A helical minibinder for MraZ

The binder covers a patch of strands and loops on MraZ, a transcriptional regulator from an Elusimicrobiota bacterium, where charged side chains surround a few nonpolar ones. It has 63 residues and meets this surface with two helices. All structures and binding effects here are computed estimates, untested by experiment.

Target sequence: MPALIGRYEHALDAKNRVFVPARYRELLAAEQGRHFILSIGLDRCLYLFLPSQWEQLLTSRQEEFRLKDKRKQRAVRRVLFSNAVEAPVDEQGRILIPQELKGYAGLRKRIVMAGSGTRAELWDDALFAKEHAPAMNLFRKMSADVDL

Starting binder: SEAERRLREQFNRERRAAARDTVKELRKASGGRRPKILREAREYLEIRLEIFLRNLARIRAAE

Predicted structure:
């Protein structure tokens, strides 16, 4: 299963397009896909999936989104799937961020694209910095317990 | 390194694409809109250059 990893910085252009990292485009091409799937994230960010990764979500087998309360799980899936769009990659390697998704994630000019393995996350640069400091602190505190 | 070369090639393609987009917008625009188009193009390229230099530094530090 391919993995979206690494941290990349980029910018939205005047038409709300952002370049996708070359490595991510290579993975898309390797599975013969022509579009990513873009949706809202659980945090104030967007999620970007390869088609194969998106198919994993459709099976309800993703442990990251598994909840004990089935009603809550159905609600989370509904929001995630109903806000998802196909994001075709243009000839220059860019995807369009629809205005509604841009607004949800608070995206401005500077974008951080961070791989999390089963997806990538698109963040406003400033919001990412605010989220990253607490997450890095948590990682340091829990590093002895992480099985990597 | 291969990672540096790929980053430079991607940056050059992006820069040329941005230039072509700017030319297209200037050709379509009335004279009153041209200063805004140029300002936005300049701001975008300044951000991209800054990001490119940071990414290059990260690659070099990892090597």
């Amino acid at each position: 299963m391919p993995a979206l990893i690494g941290r990349y910085e980029h910018a939205l252009d005047a038409k709300n397009r952002v370049f996708v990292p070359a490595r991510y485009r290579e993975l898309l091409a390797a599975e013969q896909g022509r579009h990513f799937i873009l949706s809202i994230g659980l945090d104030r960010c967007l999620y970007l999936f390869l088609p194969s990764q998106w198919e994993q979500l459709l099976t309800s087998r993703q442990e990251e989104f598994r909840l004990k309360d089935k009603r809550k799980q159905r609600a989370v899936r509904r929001v995630l799937f109903s806000n998802a769009v196909e994001a075709p990659v243009d000839e220059q390697g860019r995807i369009l961020i629809p205005q509604e998704l841009k607004g949800y994630a608070g995206l401005r000019k500077r974008i951080v694209m961070a791989g999390s393995g089963t997806r990538a996350e698109l963040w406003d640069d400033a919001l990412f910095a605010k989220e990253h400091a607490p997450a890095m602190n948590l990682f340091r505190k829990m590093s002895a317990d992480v099985d990597l | 390194s291969e990672a540096e070369r790929r980053l430079r090639e991607q940056f050059n393609r992006e820069r040329r694409a941005a230039a072509r987009d700017t030319v297209k917008e200037l050709r379509k625009a009335s004279g009153g809109r041209r200063p805004k188009i140029l300002r936005e193009a300049r701001e975008y390229l300044e951000i991209r250059l800054e990001i490119f230099l940071r990414n290059l530094a990260r690659i070099r530090a990892a090597e």

Mutations always refer to the binder. Each candidate is built from and compared with the incumbent, the best design so far, which is initially the starting binder.

Does Y44F do anything to predicted binding? Not really, it is neutral. On the second helix, phenylalanine lies against target A11, L12 and D13 just as tyrosine does, suggesting that the hydroxyl adds little.

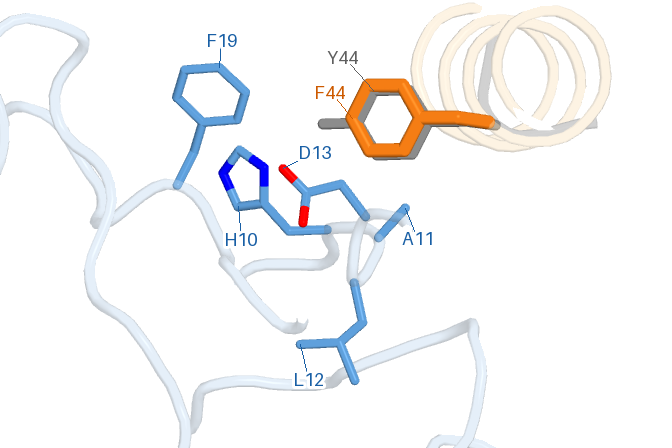
Y44F beside target A11, L12 and D13, with the old side chain gray, the new one orange and target residues blue. Each close-up shows one of several predicted models, with close polar atoms joined by dashes; the text follows the consensus of the predictions, so the two can differ.

Is I47V predicted to be beneficial, detrimental or neutral? Neutral. Isoleucine, on the second helix, touches target A11, K109 and R110. The smaller valine keeps only R110, while binder E40 gains contact with target A14, perhaps compensating.

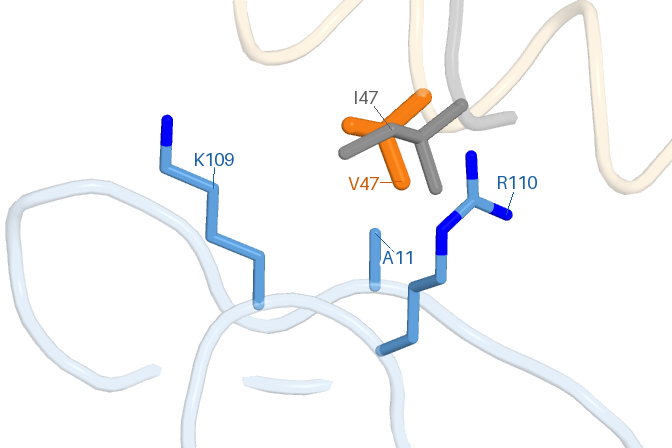
I47V near target A11, K109 and R110.

If the binder carried R20Y/I47V/I51K, would modeled binding get stronger? No, it would weaken sharply, with no reliable placement on the target. The mutations remove an arginine that hydrogen-bonds to target Q92 and put a charge where I51 nestles against target E9 and H10. I47V is tolerated alone, so suspicion falls on the others or the combination.

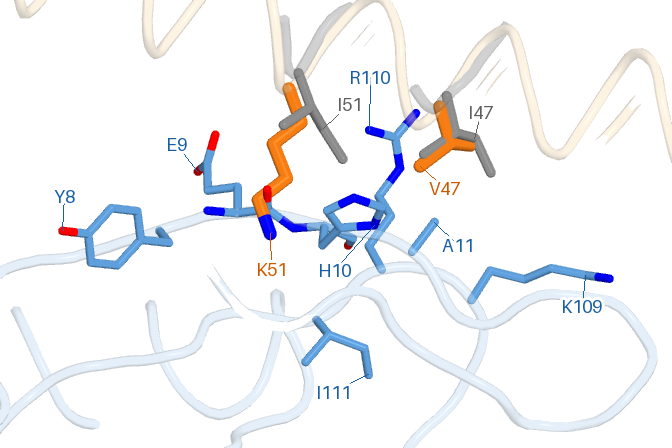
I47V and I51K overlaid on the incumbent's pose, near target E9, H10, A11 and R110.

Is it correct that I47Y outperforms the incumbent in predicted binding? Incorrect; it underperforms, and its position on the target is uncertain. The space by target A11, K109 and R110 accepts isoleucine or valine but may be too tight for a ring.

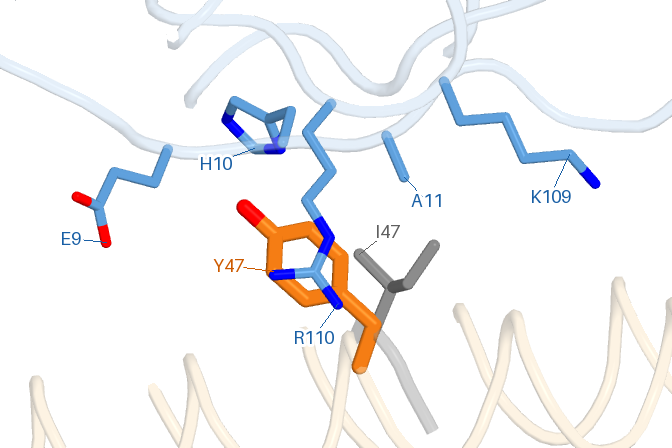
I47Y beside target A11, K109 and R110.

Does R6L affect computed binding at all? Not appreciably. This first-helix arginine forms a salt bridge with target E26, whereas leucine finds no lasting partner. The bridge appears dispensable.

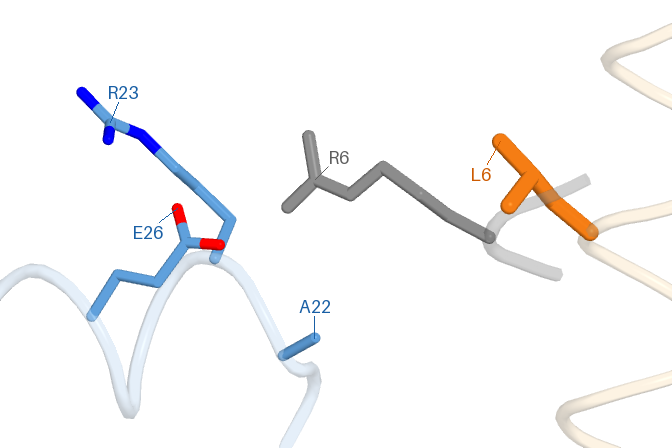
R6L near target A22, R23 and E26.

Which label fits the predicted effect of A17F: beneficial, detrimental or neutral? Neutral. Alanine on the first helix touches target Q92, and phenylalanine also reaches target F19. Binder R20 loses its hydrogen bond to Q92, however, which may cancel the gain.

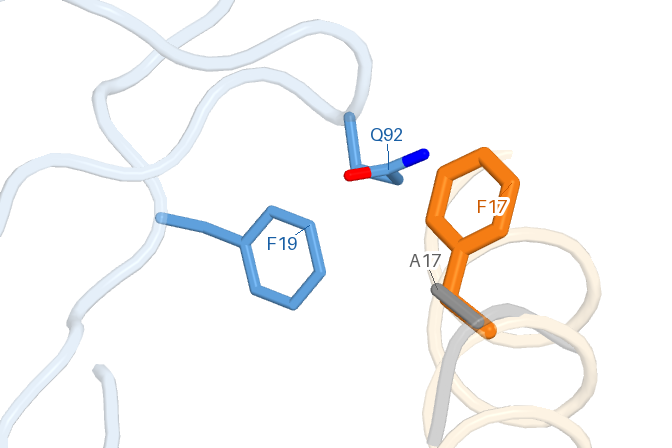
A17F with target F19 and Q92.

Would R6M be expected to strengthen binding? No, it would stay about the same. Like leucine, methionine gives up the salt bridge to target E26 and makes no stable contact in return.

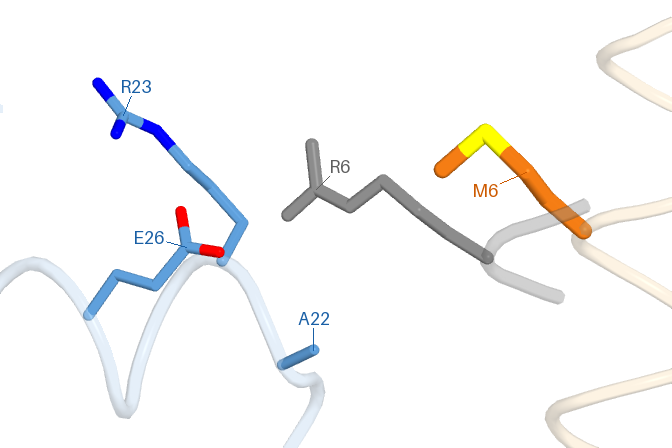
R6M near target A22, R23 and E26.

Is it fair to say that E14R beats the incumbent in modeled binding? No; they are on par. Arginine keeps this first-helix position against target F19, but loses glutamate's hydrogen bond to target H10 and approaches the similarly charged target R25. Binder R48 gains contact with F19, while binder A17 and R20 leave target Q92. The contacts do not explain why this costs so little.

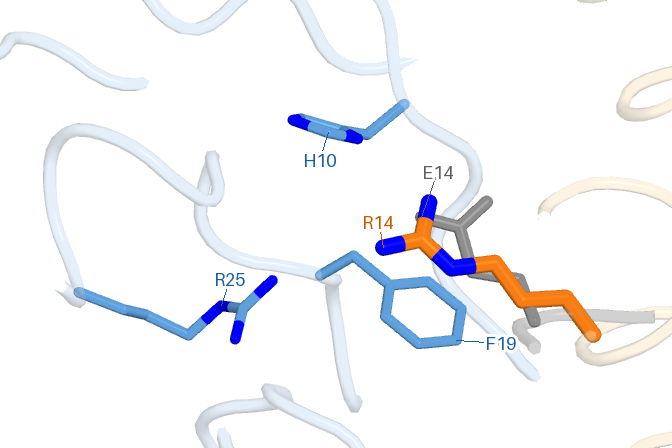
E14R among target H10, F19 and R25.

Does R6M/E50D/I51E change predicted binding? Yes, it weakens it greatly, leaving no dependable pose. R6M is harmless alone, which points toward the second helix. Aspartate may be too short for E50's salt bridge to target R110, and glutamate at 51 could be repelled by target E9.

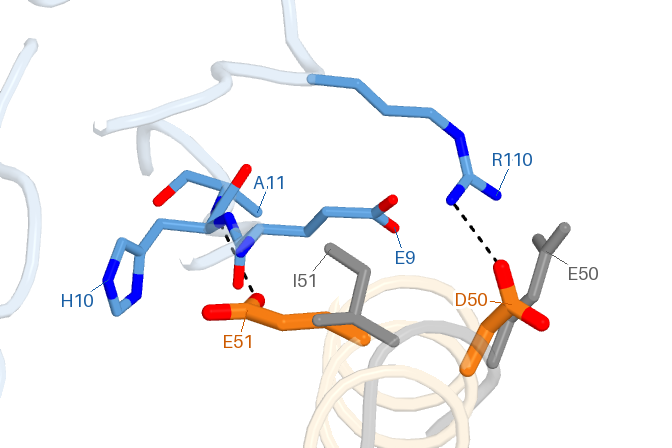
E50D and I51E near target E9, H10 and R110.

Does E43D model as beneficial, detrimental or neutral? Neutral. This second-helix glutamate only grazes target K109, so little seems lost when the shorter aspartate falls out of contact.

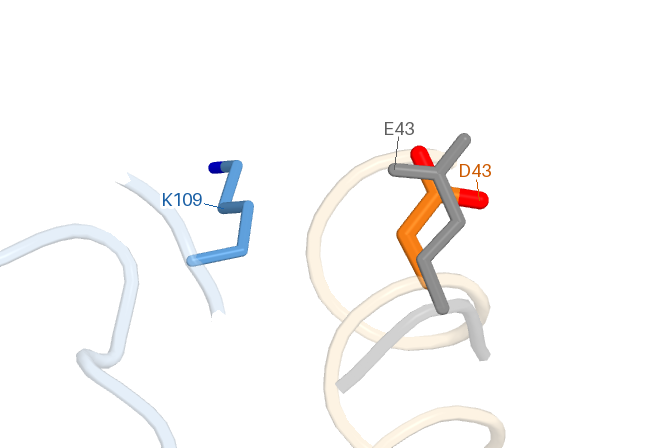
E43D near target K109.

With E14K/A17D/I47A/R54L, would predicted binding get stronger? No, it would be much weaker, and the binder cannot be placed with confidence. The candidate alters side chains touching target H10 and Q92, trims the one against target A11, and removes R54's salt bridge to target E9. No single mutation can be blamed.

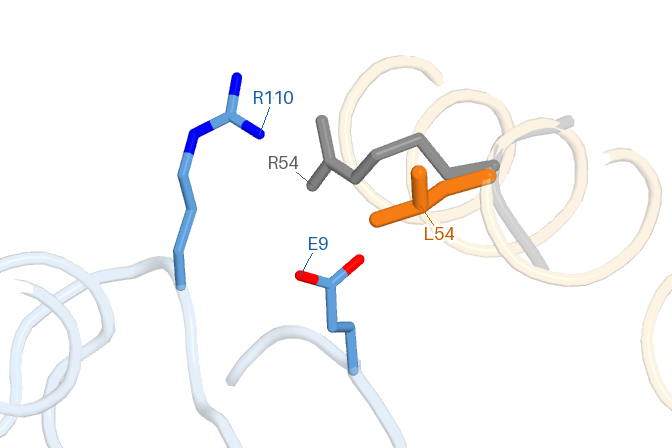
R54L overlaid on the incumbent's pose, beside target E9 and R110.

Does E14R/E40K/R48M/I51K outperform the incumbent in computed binding? No; it falls far behind, without a trustworthy pose. Binder E14, R48 and I51 all meet target H10 in the incumbent, while E40 skims target A14. Every candidate with a charge at 51 fares badly, although each carries other mutations too.

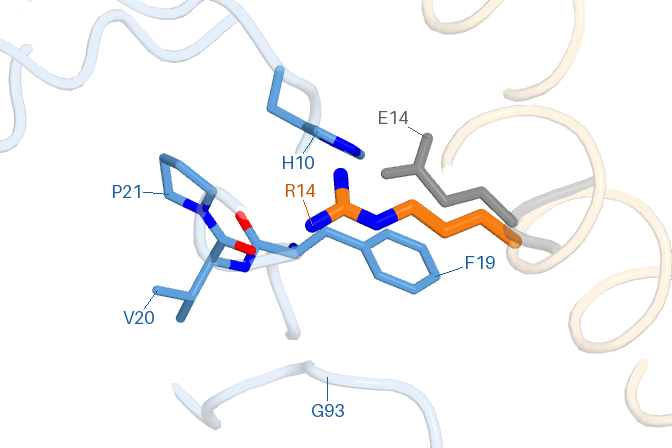
E14R overlaid on the incumbent's pose, near target H10 and F19.

Does R48N do anything to predicted binding? Yes, it strengthens it greatly, and this candidate becomes the incumbent. Arginine, on the second helix, rests on target H10 and hydrogen-bonds to it, whereas asparagine merely brushes target A11. The gains appear elsewhere: binder R13 hydrogen-bonds to the backbone of target Q92, binder E40 meets target A14, and binder I51 reaches target A11. The shorter, uncharged side chain may let both helices settle more snugly.

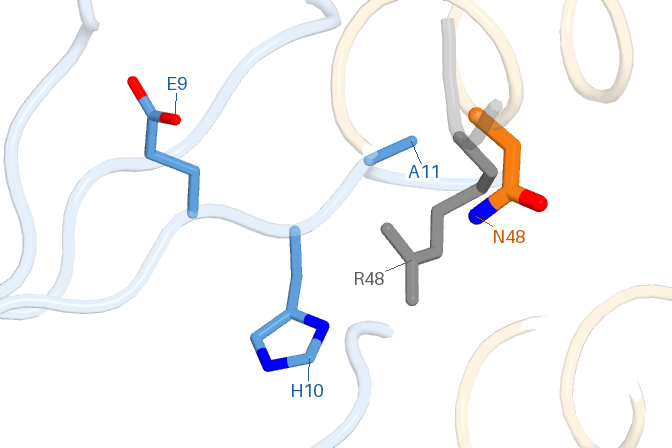
R48N beside target E9, H10 and A11.

Is the expected effect of E40D beneficial, detrimental or neutral? Neutral. Either acid rests against target A14 from the second helix. Binder R58 loses its salt bridge to target E9, apparently at little cost.

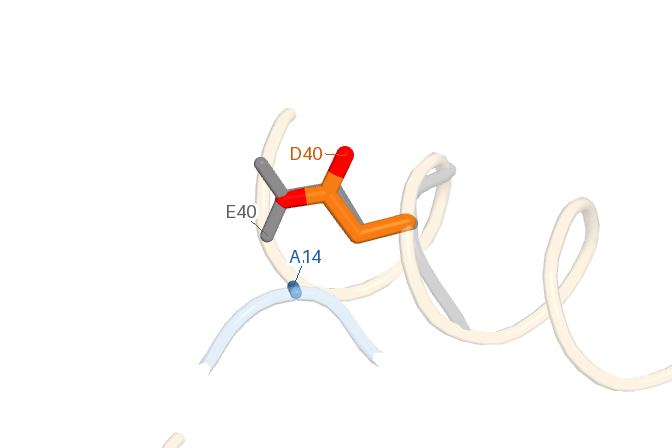
E40D next to target A14.

If the binder carried E25A/R33D/I47R, would modeled binding improve? No, it would weaken considerably. Alanine abandons E25's salt bridge to target K15, and binder R58 loses its bridge to target E9. Arginine at 47 hydrogen-bonds to the backbone of target L12, but leaves target R110 and brings positive charge beside target K109. Position 33 has no lasting contact either way. Lost attraction and added repulsion may both contribute.

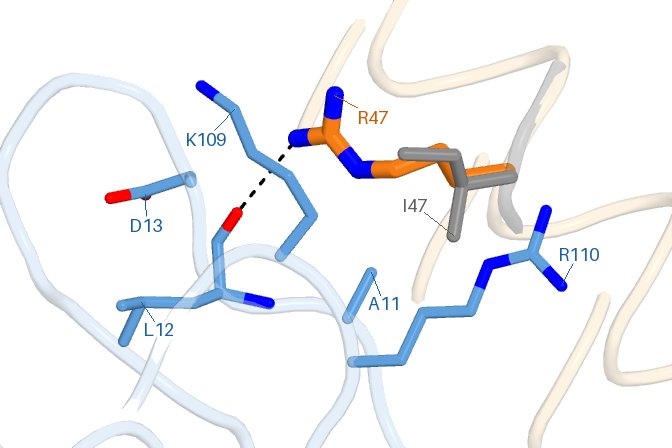
I47R among target L12, K109 and R110.

Is it correct that R13L/E14R/D21N surpasses the incumbent in predicted binding? Incorrect; it is far worse. Leucine loses R13's hydrogen bond to the target Q92 backbone, and asparagine gives up D21's salt bridges to target R17 and R94. Arginine at 14 retains target H10 and F19 but sits near target R25. Binder A17 and E40 also lose contact. The broken bridges are a plausible cause, though not tested separately.

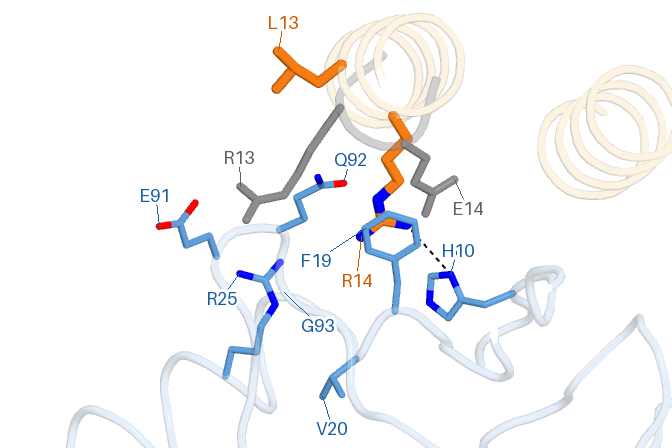
R13L and E14R near target H10, F19, R25 and Q92.

Does R13Y/A17V/L45A alter computed binding? Yes, it strengthens it, making this the new incumbent. Tyrosine preserves the hydrogen bond to the target Q92 backbone, removes a positive charge near target R25, and lies against target F19 and Q92. Valine extends position 17's contact from Q92 to F19, while position 45 stays off the target. Better coverage of F19's ring is a likely reason, but the credit belongs to the set.

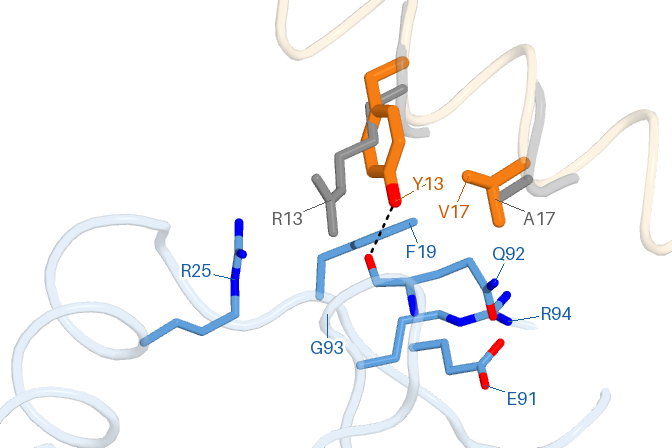
R13Y and A17V with target F19, R25 and Q92.

Is A18M/R20A/E40D/N55T predicted to be beneficial, detrimental or neutral? Beneficial, and it takes over as incumbent. Methionine reaches target D13 and F19, which alanine does not. Position 20 has no stable partner before or after, position 40 stays on target A14, and position 55 still just grazes target E9. Binder E43 gains a salt bridge to target K109, and binder K28 no longer sits near the positive target K15. Methionine's added packing may help, but its effect is not isolated.

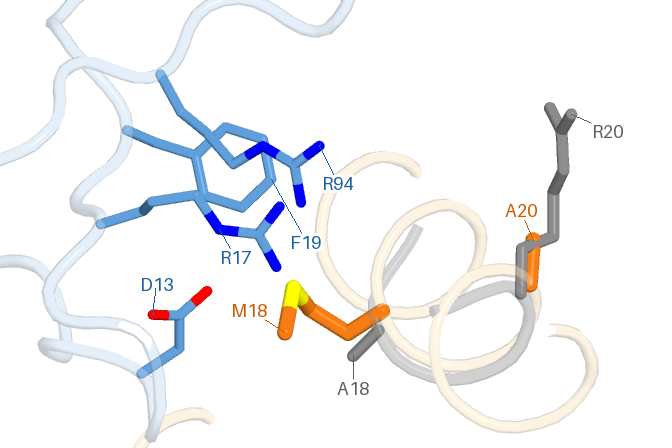
A18M and R20A near target D13, R17, F19 and R94.

The best design overall therefore carries R13Y/A17V/A18M/R20A/E40D/L45A/R48N/N55T. Its interface is modeled with confidence, and it is predicted to bind far better than the starting binder.

Final binder: SEAERRLREQFNYERRVMAADTVKELRKASGGRRPKILRDAREYAEINLEIFLRTLARIRAAE

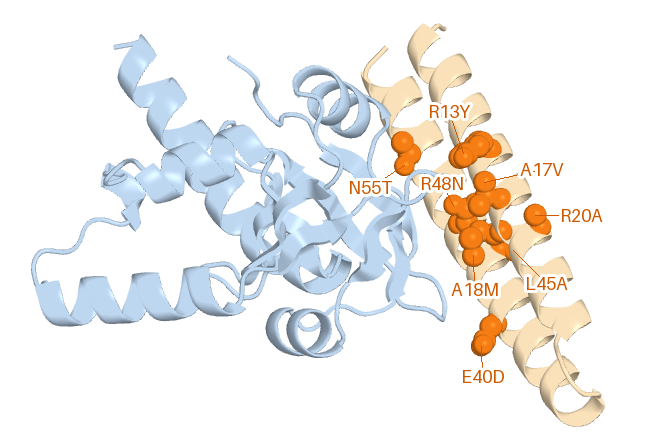
The final complex, with the target pale blue, the binder pale orange and side chains that differ from the start as orange spheres.

What does this target want from a binder? On the first helix, the predictions favor aromatic and nonpolar side chains around target F19, supplied by binder Y13, V17 and M18. On the second, they favor a ring at 44, a modest branched side chain at 47 and isoleucine at 51, together covering target E9 through D13. Asparagine in place of arginine at 48 gives the clearest predicted gain from one mutation.

Complementary charges surround this packing. Binder D21 pairs with target R17 and R94, binder E25 with target K15, binder E43 with target K109, binder E50 with target R110, and binder R54 with target E9 and D125. Binder position 6 tolerates losing its charge, and 40 accepts either acid. The predictions argue against tyrosine at 47 and, less firmly because the mutations come in groups, against arginine there, a charge at 51, or removing the acids at 21 and 25.